Scientist: The target is a kinase from Mycobacteriaceae, or possibly one domain of it, with this sequence: MADQVTIILQGLPGAGKSTWAAAWRDLDPQQRRVVNRDEIRFELFGVYSGLTVEQEAVVSDIESLRADRALRAGLSVVVDATNLKSVHREAWVALAVWHGVRVEVVTIDTPLEECLRRNRARAAGGGRLVSEEVIRSMSELAECV

The starting minibinder has 63 residues: MRRRISRERFEKALKIILKEMPDKKEARIVYKNIDKFSEEEMHELFERFLFEFMRELYAKENF

Modelled complex:
């Protein structure tokens, strides 16, 4: 209870959030869980992008369910998504407040150009390619926060 | 005692949701009647509103 935490990762596609999340979980894997939206997309539908609105709604339900159930079980959770808008982060804050669990925001501040480079490399290795236009748009949003 | 603590957390959590989705009539009605729900009802209502909130956040994103 005193050690239980909800971590909200914040950062651009390609910033290194999943590497950070895996490292954090591995320091105490029996008590720590990662909830990663891209992994849910791939688990359910075999793709990282191009989902329908209905498919994304199912992804959102599973994301919320996995976070909720981990917290109910007394586990700590890291939510591994971009979380660049305050509304995304506030949704996770509301969940943690309901469970009486403290919240920590961890920002991965990788520069835009490095995020673009890593995004291209990830896609070349078979992972998700996020449009560079989208990444640049997200970078402008993060600076306006 | 434990039920009282859960109600306080439900109120705080629901207030966060309503700040971000102020036009949600059902959540507002629940908030105005916060003291009338059992612990199980609060859990089910919060789960419903959170899941709806998360769906709407991502419905507006490019896929």
């Amino acid at each position: 209870m005193a050690d239980q935490v909800t971590i909200i990762l914040q950062g651009l596609p390609g910033a290194g959030k999943s590497t950070w999340a895996a490292a954090w979980r591995d320091l105490d894997p029996q008590q720590r869980r990662v909830v990663n939206r891209d992994e849910i997309r791939f688990e359910l539908f075999g793709v990282y992008s191009g989902l329908t609105v209905e498919q994304e709604a199912v992804v959102s339900d599973i994301e919320s369910l996995r976070a909720d159930r981990a917290l109910r079980a007394g586990l700590s959770v890291v939510v591994d998504a971009t979380n660049l808008k305050s509304v995304h982060r506030e949704a996770w804050v509301a969940l943690a407040v309901w469970h009486g669990v403290r919240v920590e925001v961890v920002t991965i501040d990788t520069p835009l150009e490095e995020c673009l480079r890593r995004n291209r490399a990830r896609a070349a290795g078979g992972g998700r390619l996020v449009s560079e236009e989208v990444i640049r748009s997200m970078s402008e949003l993060a600076e306006c926060v | 005692m434990r039920r009282r603590i859960s109600r306080e957390r439900f109120e705080k959590a629901l207030k966060i949701i309503l700040k971000e989705m102020p036009d949600k009539k059902e959540a507002r009605i629940v908030y105005k009647n916060i003291d009338k729900f059992s612990e199980e009802e609060m859990h089910e209502l919060f789960e419903r509103f959170l899941f709806e909130f998360m769906r709407e956040l991502y419905a507006k994103e490019n896929f």

Where does it sit on the kinase?

Colleague: On a mostly helical surface. Binder helix 1 lies along the target stretch from V87 to H99. Binder helix 3 shares that stretch and also reaches target residues between A57 and R72. All structures and binding effects here are computed, not measured.

Scientist: Binder E61, near the end of helix 3, hydrogen bonds to target H88. What does E61A do?

Colleague: Predicted affinity falls sharply against the starting design, which remains the running best. The mutant cannot be placed reliably on the target. Alanine's side chain cannot hydrogen bond, but without a dependable structure the cause of the drop is uncertain.

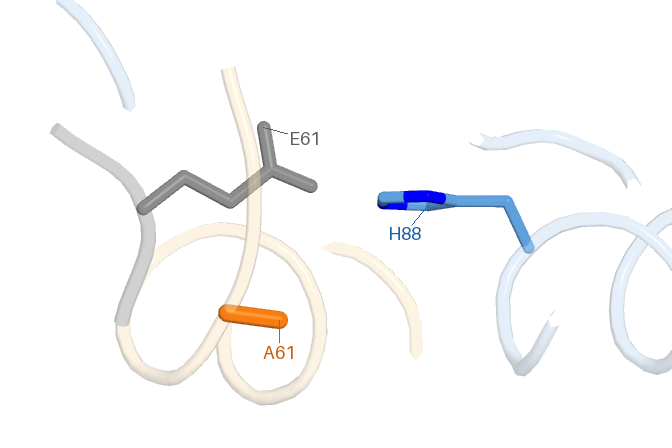
Binder E61A beside target H88, with the old side chain in gray, the new one in orange and the target in blue. These views use one predicted model apiece and draw its polar contacts as dashes; the discussion ignores those that don't recur across predictions.

Scientist: A turn earlier, binder L57 rests against target V87 and H88. How does L57I fare?

Colleague: It is predicted to strengthen binding, and this design becomes the running best. Isoleucine touches the same residues, so its branching near the backbone may simply fit better. Elsewhere, binder I16 now reaches target V97, and binder E20 comes close to the like charge of target E90.

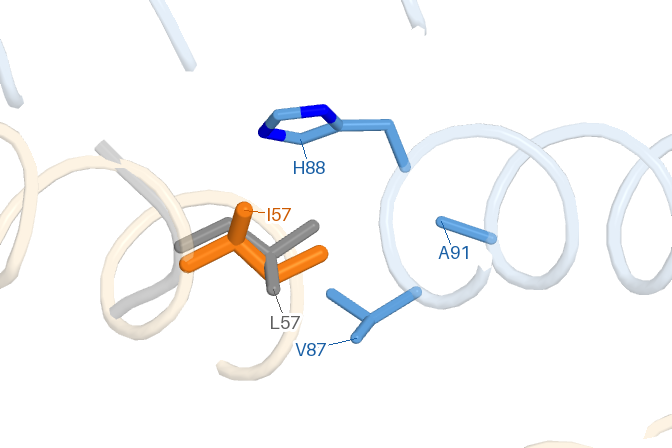
Binder L57I with target V87, H88 and A91.

Scientist: That E20, in binder helix 1, also lies against target E90. What about E20H?

Colleague: Predicted affinity increases, so E20H joins L57I in the running best. The histidine touches target V87 and E90 and hydrogen bonds to the latter. Binder K19 gains a salt bridge to E90 too, while binder I16 loses target V97. The likely benefit is that a polar partner replaces a repelling charge.

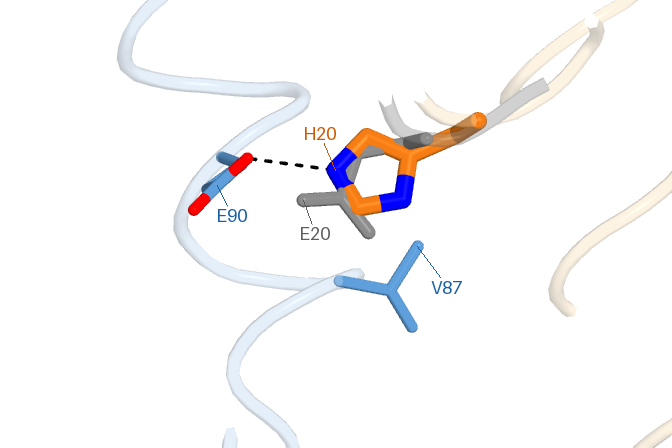
Binder E20H with target V87 and E90.

Scientist: Binder I16, on the same helix, contacts target E90, V93 and A94. What happens with I16H?

Colleague: The modelled interaction gets much weaker, and isoleucine stays. The new histidine still touches V93 and A94 and hydrogen bonds to E90, but binder K19 and H20 lose their salt bridge and hydrogen bond to that glutamate. It may compete with them, while also suiting the nonpolar patch less well.

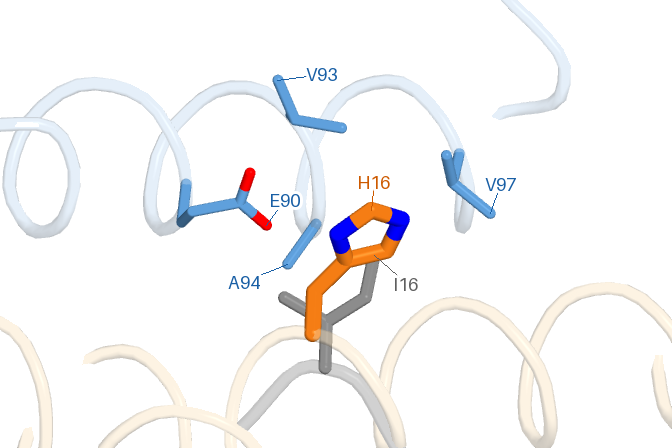
Binder I16H with target E90, V93, A94 and V97.

Scientist: Binder K12, also in helix 1, only grazes target V97. What does K12H give?

Colleague: Predicted affinity decreases, so the mutation is dropped. Histidine actually makes fuller contact with V97, and the contacts do not explain the loss.

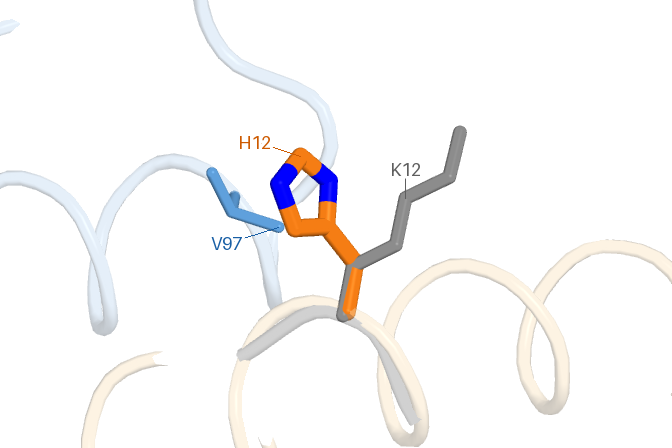
Binder K12H beside target V97.

Scientist: Nearby, binder F10 leans on target W98. What about F10I?

Colleague: That is predicted to weaken binding greatly, and the running best keeps phenylalanine. No trustworthy bound arrangement emerges. Possibly a shorter, branched side chain cannot replace the broad ring against the tryptophan, or the ring helps hold the binder's helices together.

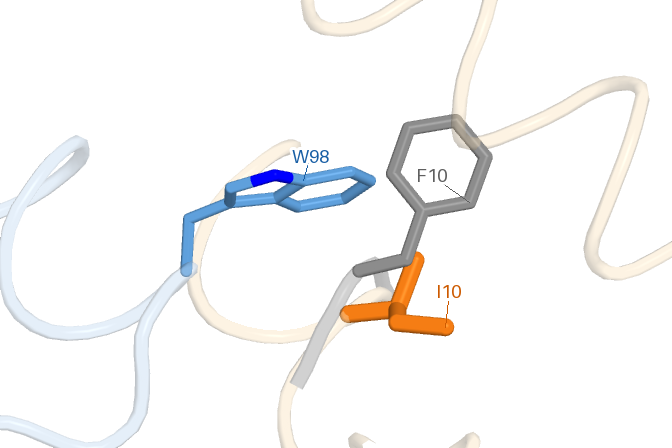
Binder F10I beside target W98.

Scientist: In the running best, L50 on binder helix 3 touches target L95. How does L50F do?

Colleague: Predicted affinity rises, and L50F is carried forward with L57I and E20H. The ring keeps L95 and also reaches target S64, A91 and W92. Binder F46 loses target A94 and binder I57 loses target H88, but filling this largely nonpolar space between target helices probably outweighs that.

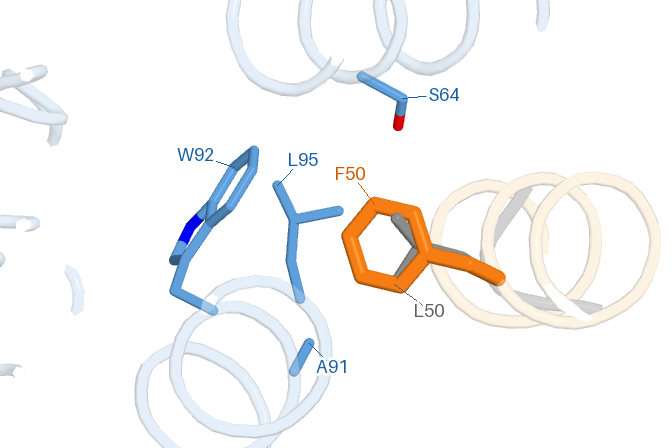
Binder L50F with target S64, A91, W92 and L95.

Scientist: Binder R9, in helix 1, lies across target V97, W98, H99 and G100 and hydrogen bonds to the W98 backbone. What follows from R9G?

Colleague: Predicted affinity is about the same, so the running best keeps arginine. Glycine only skims V97 and W98, and binder A13 loses V97. However, binder I5 now meets target W98 and binder K12 settles against target V97, which may compensate.

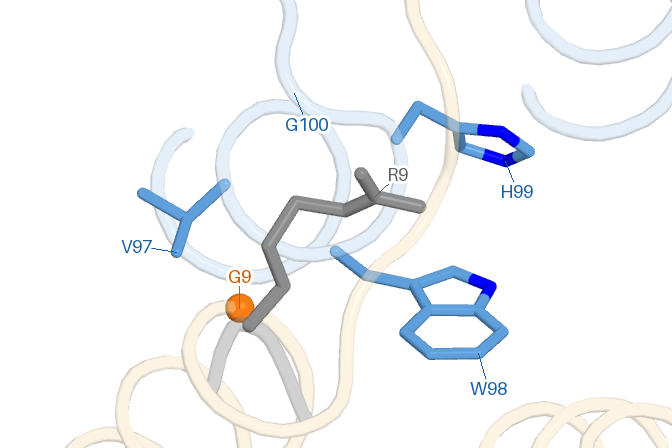
Binder R9G with target V97, W98, H99 and G100.

Scientist: Binder E61 now has a salt bridge to target K85 as well as its hydrogen bond to target H88. What does E61R do?

Colleague: The modelled interaction hardly changes, and glutamate stays. Arginine finds no lasting target contact, though binder I57 regains H88. The glutamate's bonds therefore seem dispensable in this design. Alanine's large predicted loss belongs to the starting design, so the mutations added since may make this position more forgiving.

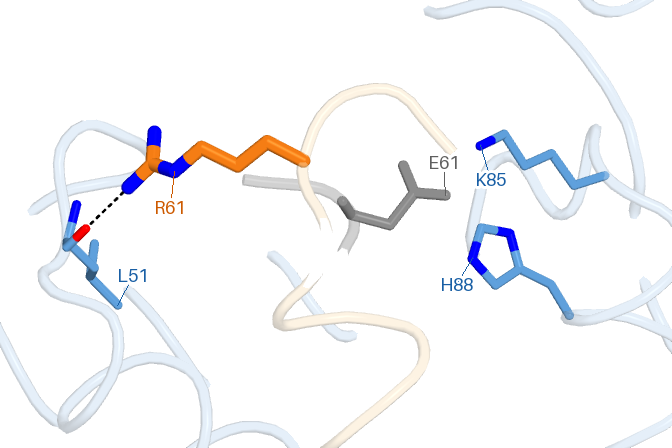
Binder E61R with target L51, K85 and H88.

Scientist: Binder F50 sits among target S64, A91, W92 and L95. What if F50Y adds a hydroxyl?

Colleague: Predicted affinity holds roughly level, and phenylalanine is retained. Tyrosine keeps S64, A91 and L95 and hydrogen bonds to the A91 backbone, but loses W92, while binder A13 loses target V97. The gains and losses may cancel, with either ring filling the space adequately.

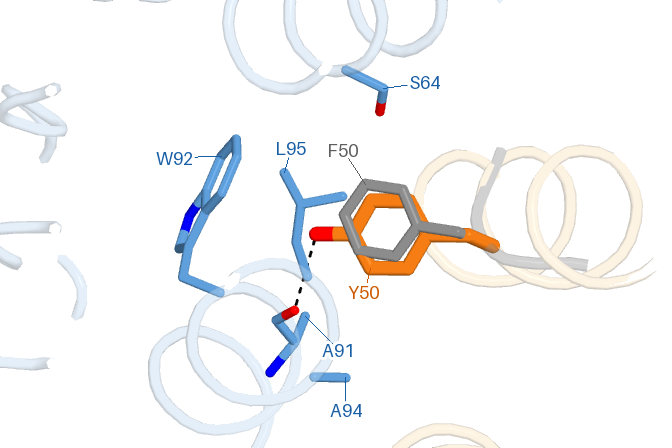
Binder F50Y with target S64, A91, W92, A94 and L95.

Scientist: Its neighbour, binder F51, contacts target D61, S64 and L65. How about F51Y?

Colleague: Binding is predicted to stay much as it is, and the running best stands. Tyrosine preserves those contacts and adds a hydrogen bond to the L65 backbone. Binder F46 regains target A94, and binder I57 regains target H88. The new bond may only repay the cost of taking the hydroxyl out of water.

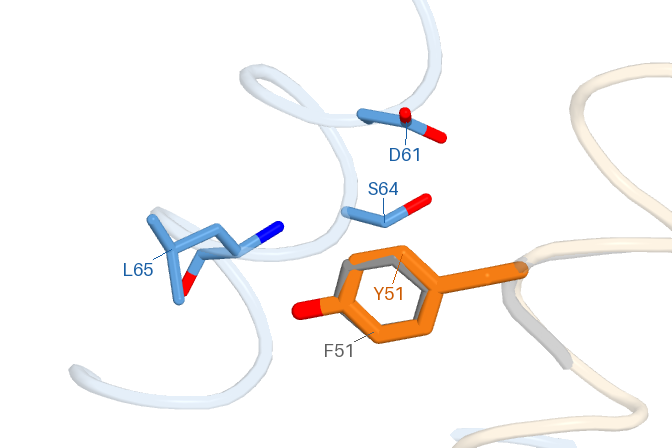
Binder F51Y with target D61, S64 and L65.

Scientist: Back at binder F50, against target S64, A91, W92 and L95, what does F50E give?

Colleague: Predicted affinity falls steeply, so the mutation is set aside. The binder has no reliable placement. Glutamate would remove the ring and put a charge into mostly nonpolar surroundings near acidic target D68, which is probably costly.

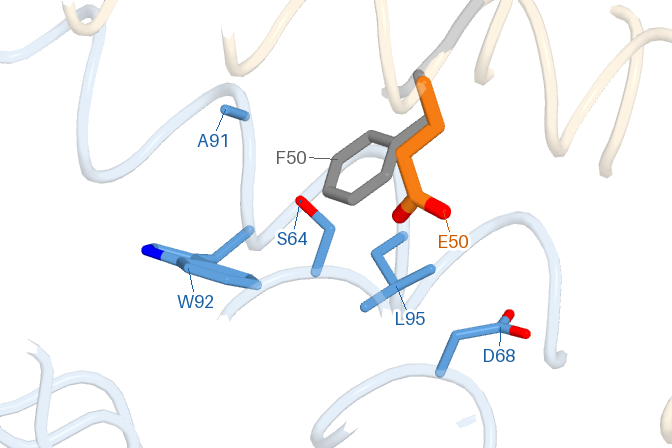
Binder F50E, laid onto the earlier design's pose, with target S64, D68, A91, W92 and L95.

Scientist: Binder N62, at the end of helix 3, has no consistent contact with the target. What happens with N62P?

Colleague: There is little change in predicted affinity, and asparagine stays. The proline's backbone hydrogen bonds to target R41, and binder I57 touches target H88 again. Proline often disrupts helices, but this close to the chain's end there is presumably little to disrupt.

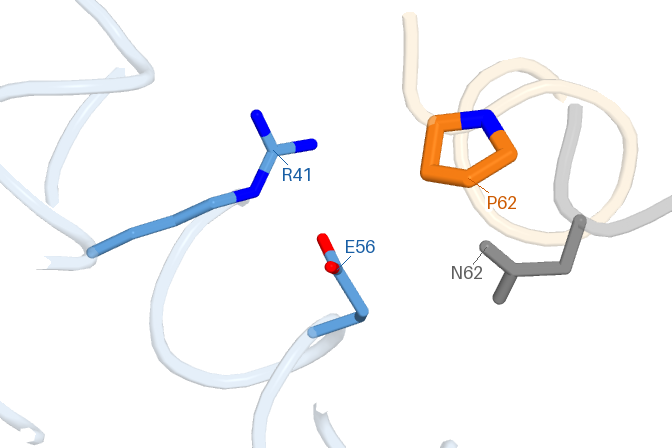
Binder N62P with target R41 and E56, the old binder laid onto the new pose.

Scientist: Returning to binder E61 and its bonds to target K85 and H88, what about E61D?

Colleague: The modelled interaction is about as strong as before, so the running best is unchanged. Aspartate keeps both the salt bridge and the hydrogen bond, and binder I57 regains H88. The shorter acid apparently reaches the same partners well enough.

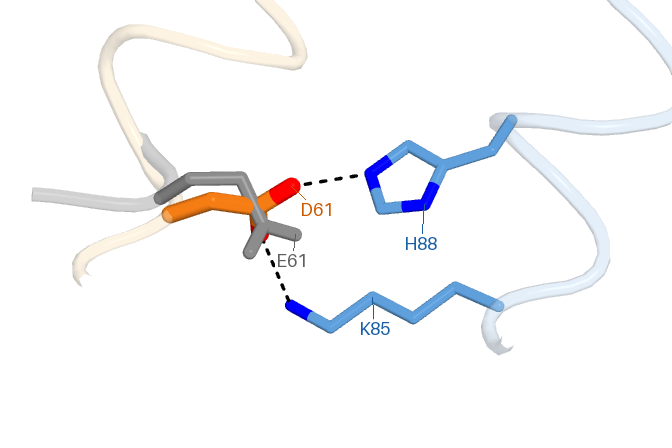
Binder E61D with target K85 and H88.

Scientist: Binder K12 still just brushes target V97. How does K12R fare?

Colleague: Predicted affinity scarcely moves, and lysine remains. Arginine lies more fully against V97, as histidine does. Neither is predicted to strengthen binding, which suggests that extra contact here is worth little by itself.

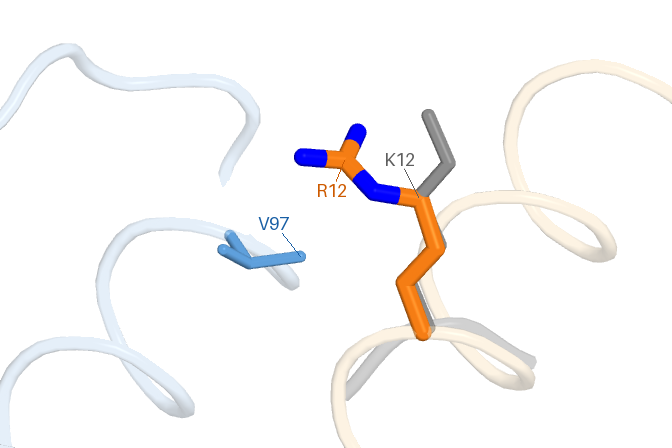
Binder K12R beside target V97.

Scientist: Binder E47, in helix 3, forms salt bridges with target R69 and R72 but sits near the negative charge of target D68. What does E47S do?

Colleague: It leaves predicted binding about the same and is not carried forward. Serine makes no stable target contact, while binder F46 gains target A94 and binder R9 loses target V97. Relief from the repulsion may balance the lost attraction.

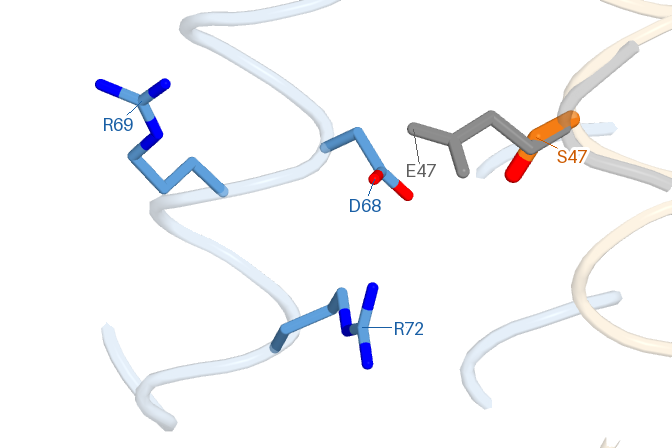
Binder E47S with target D68, R69 and R72.

Scientist: And K12Q, where the binder's lysine has that glancing contact with target V97?

Colleague: Predicted affinity is essentially unchanged, so lysine is kept. Glutamine also only grazes V97, and binder A13 loses its contact there. The positive charge at this position appears unnecessary.

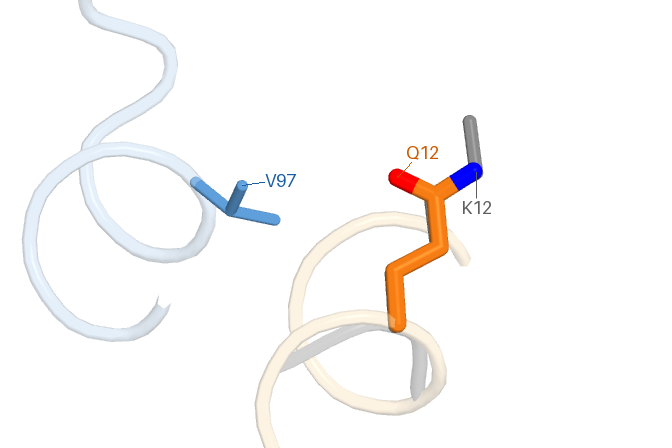
Binder K12Q beside target V97.

Scientist: Which design comes out best overall?

Colleague: The one carrying E20H+L50F+L57I. Its predicted affinity is far higher than the starting design's, and its interface is modelled with confidence. Its sequence is: MRRRISRERFEKALKIILKHMPDKKEARIVYKNIDKFSEEEMHELFERFFFEFMREIYAKENF

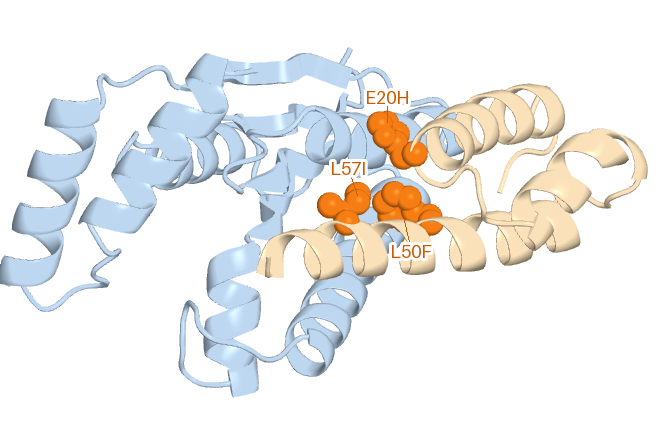
The whole final complex, with the target in pale blue, the binder in pale orange and binder H20, F50 and I57 as orange spheres.

Scientist: What does this target want from a binder, then?

Colleague: The predictions favor a nonpolar core with compatible polar residues at its edge. On binder helix 3, that means an aromatic ring at position 50, phenylalanine or tyrosine, between target S64, A91 and L95, and isoleucine over leucine at 57, against target V87. On helix 1, they favor phenylalanine at 10, which surrounds target W98 together with binder M42, H43 and F46, and nonpolar isoleucine at 16, over target V93 and A94. Facing target E90, they prefer a hydrogen bonding histidine at binder position 20, with K19 alongside.

Other polar contacts look more negotiable. Removing those of binder R9 or E47, or adding hydrogen bonds at 50, 51 or 62, leaves predicted affinity about level. Binder position 61 accepts glutamate, aspartate or arginine in the final design, though alanine there is strongly disfavored in the starting one. The predictions also argue against an acid at binder position 20 or 50, histidine at 12 or 16, and trading the ring at 10 for isoleucine.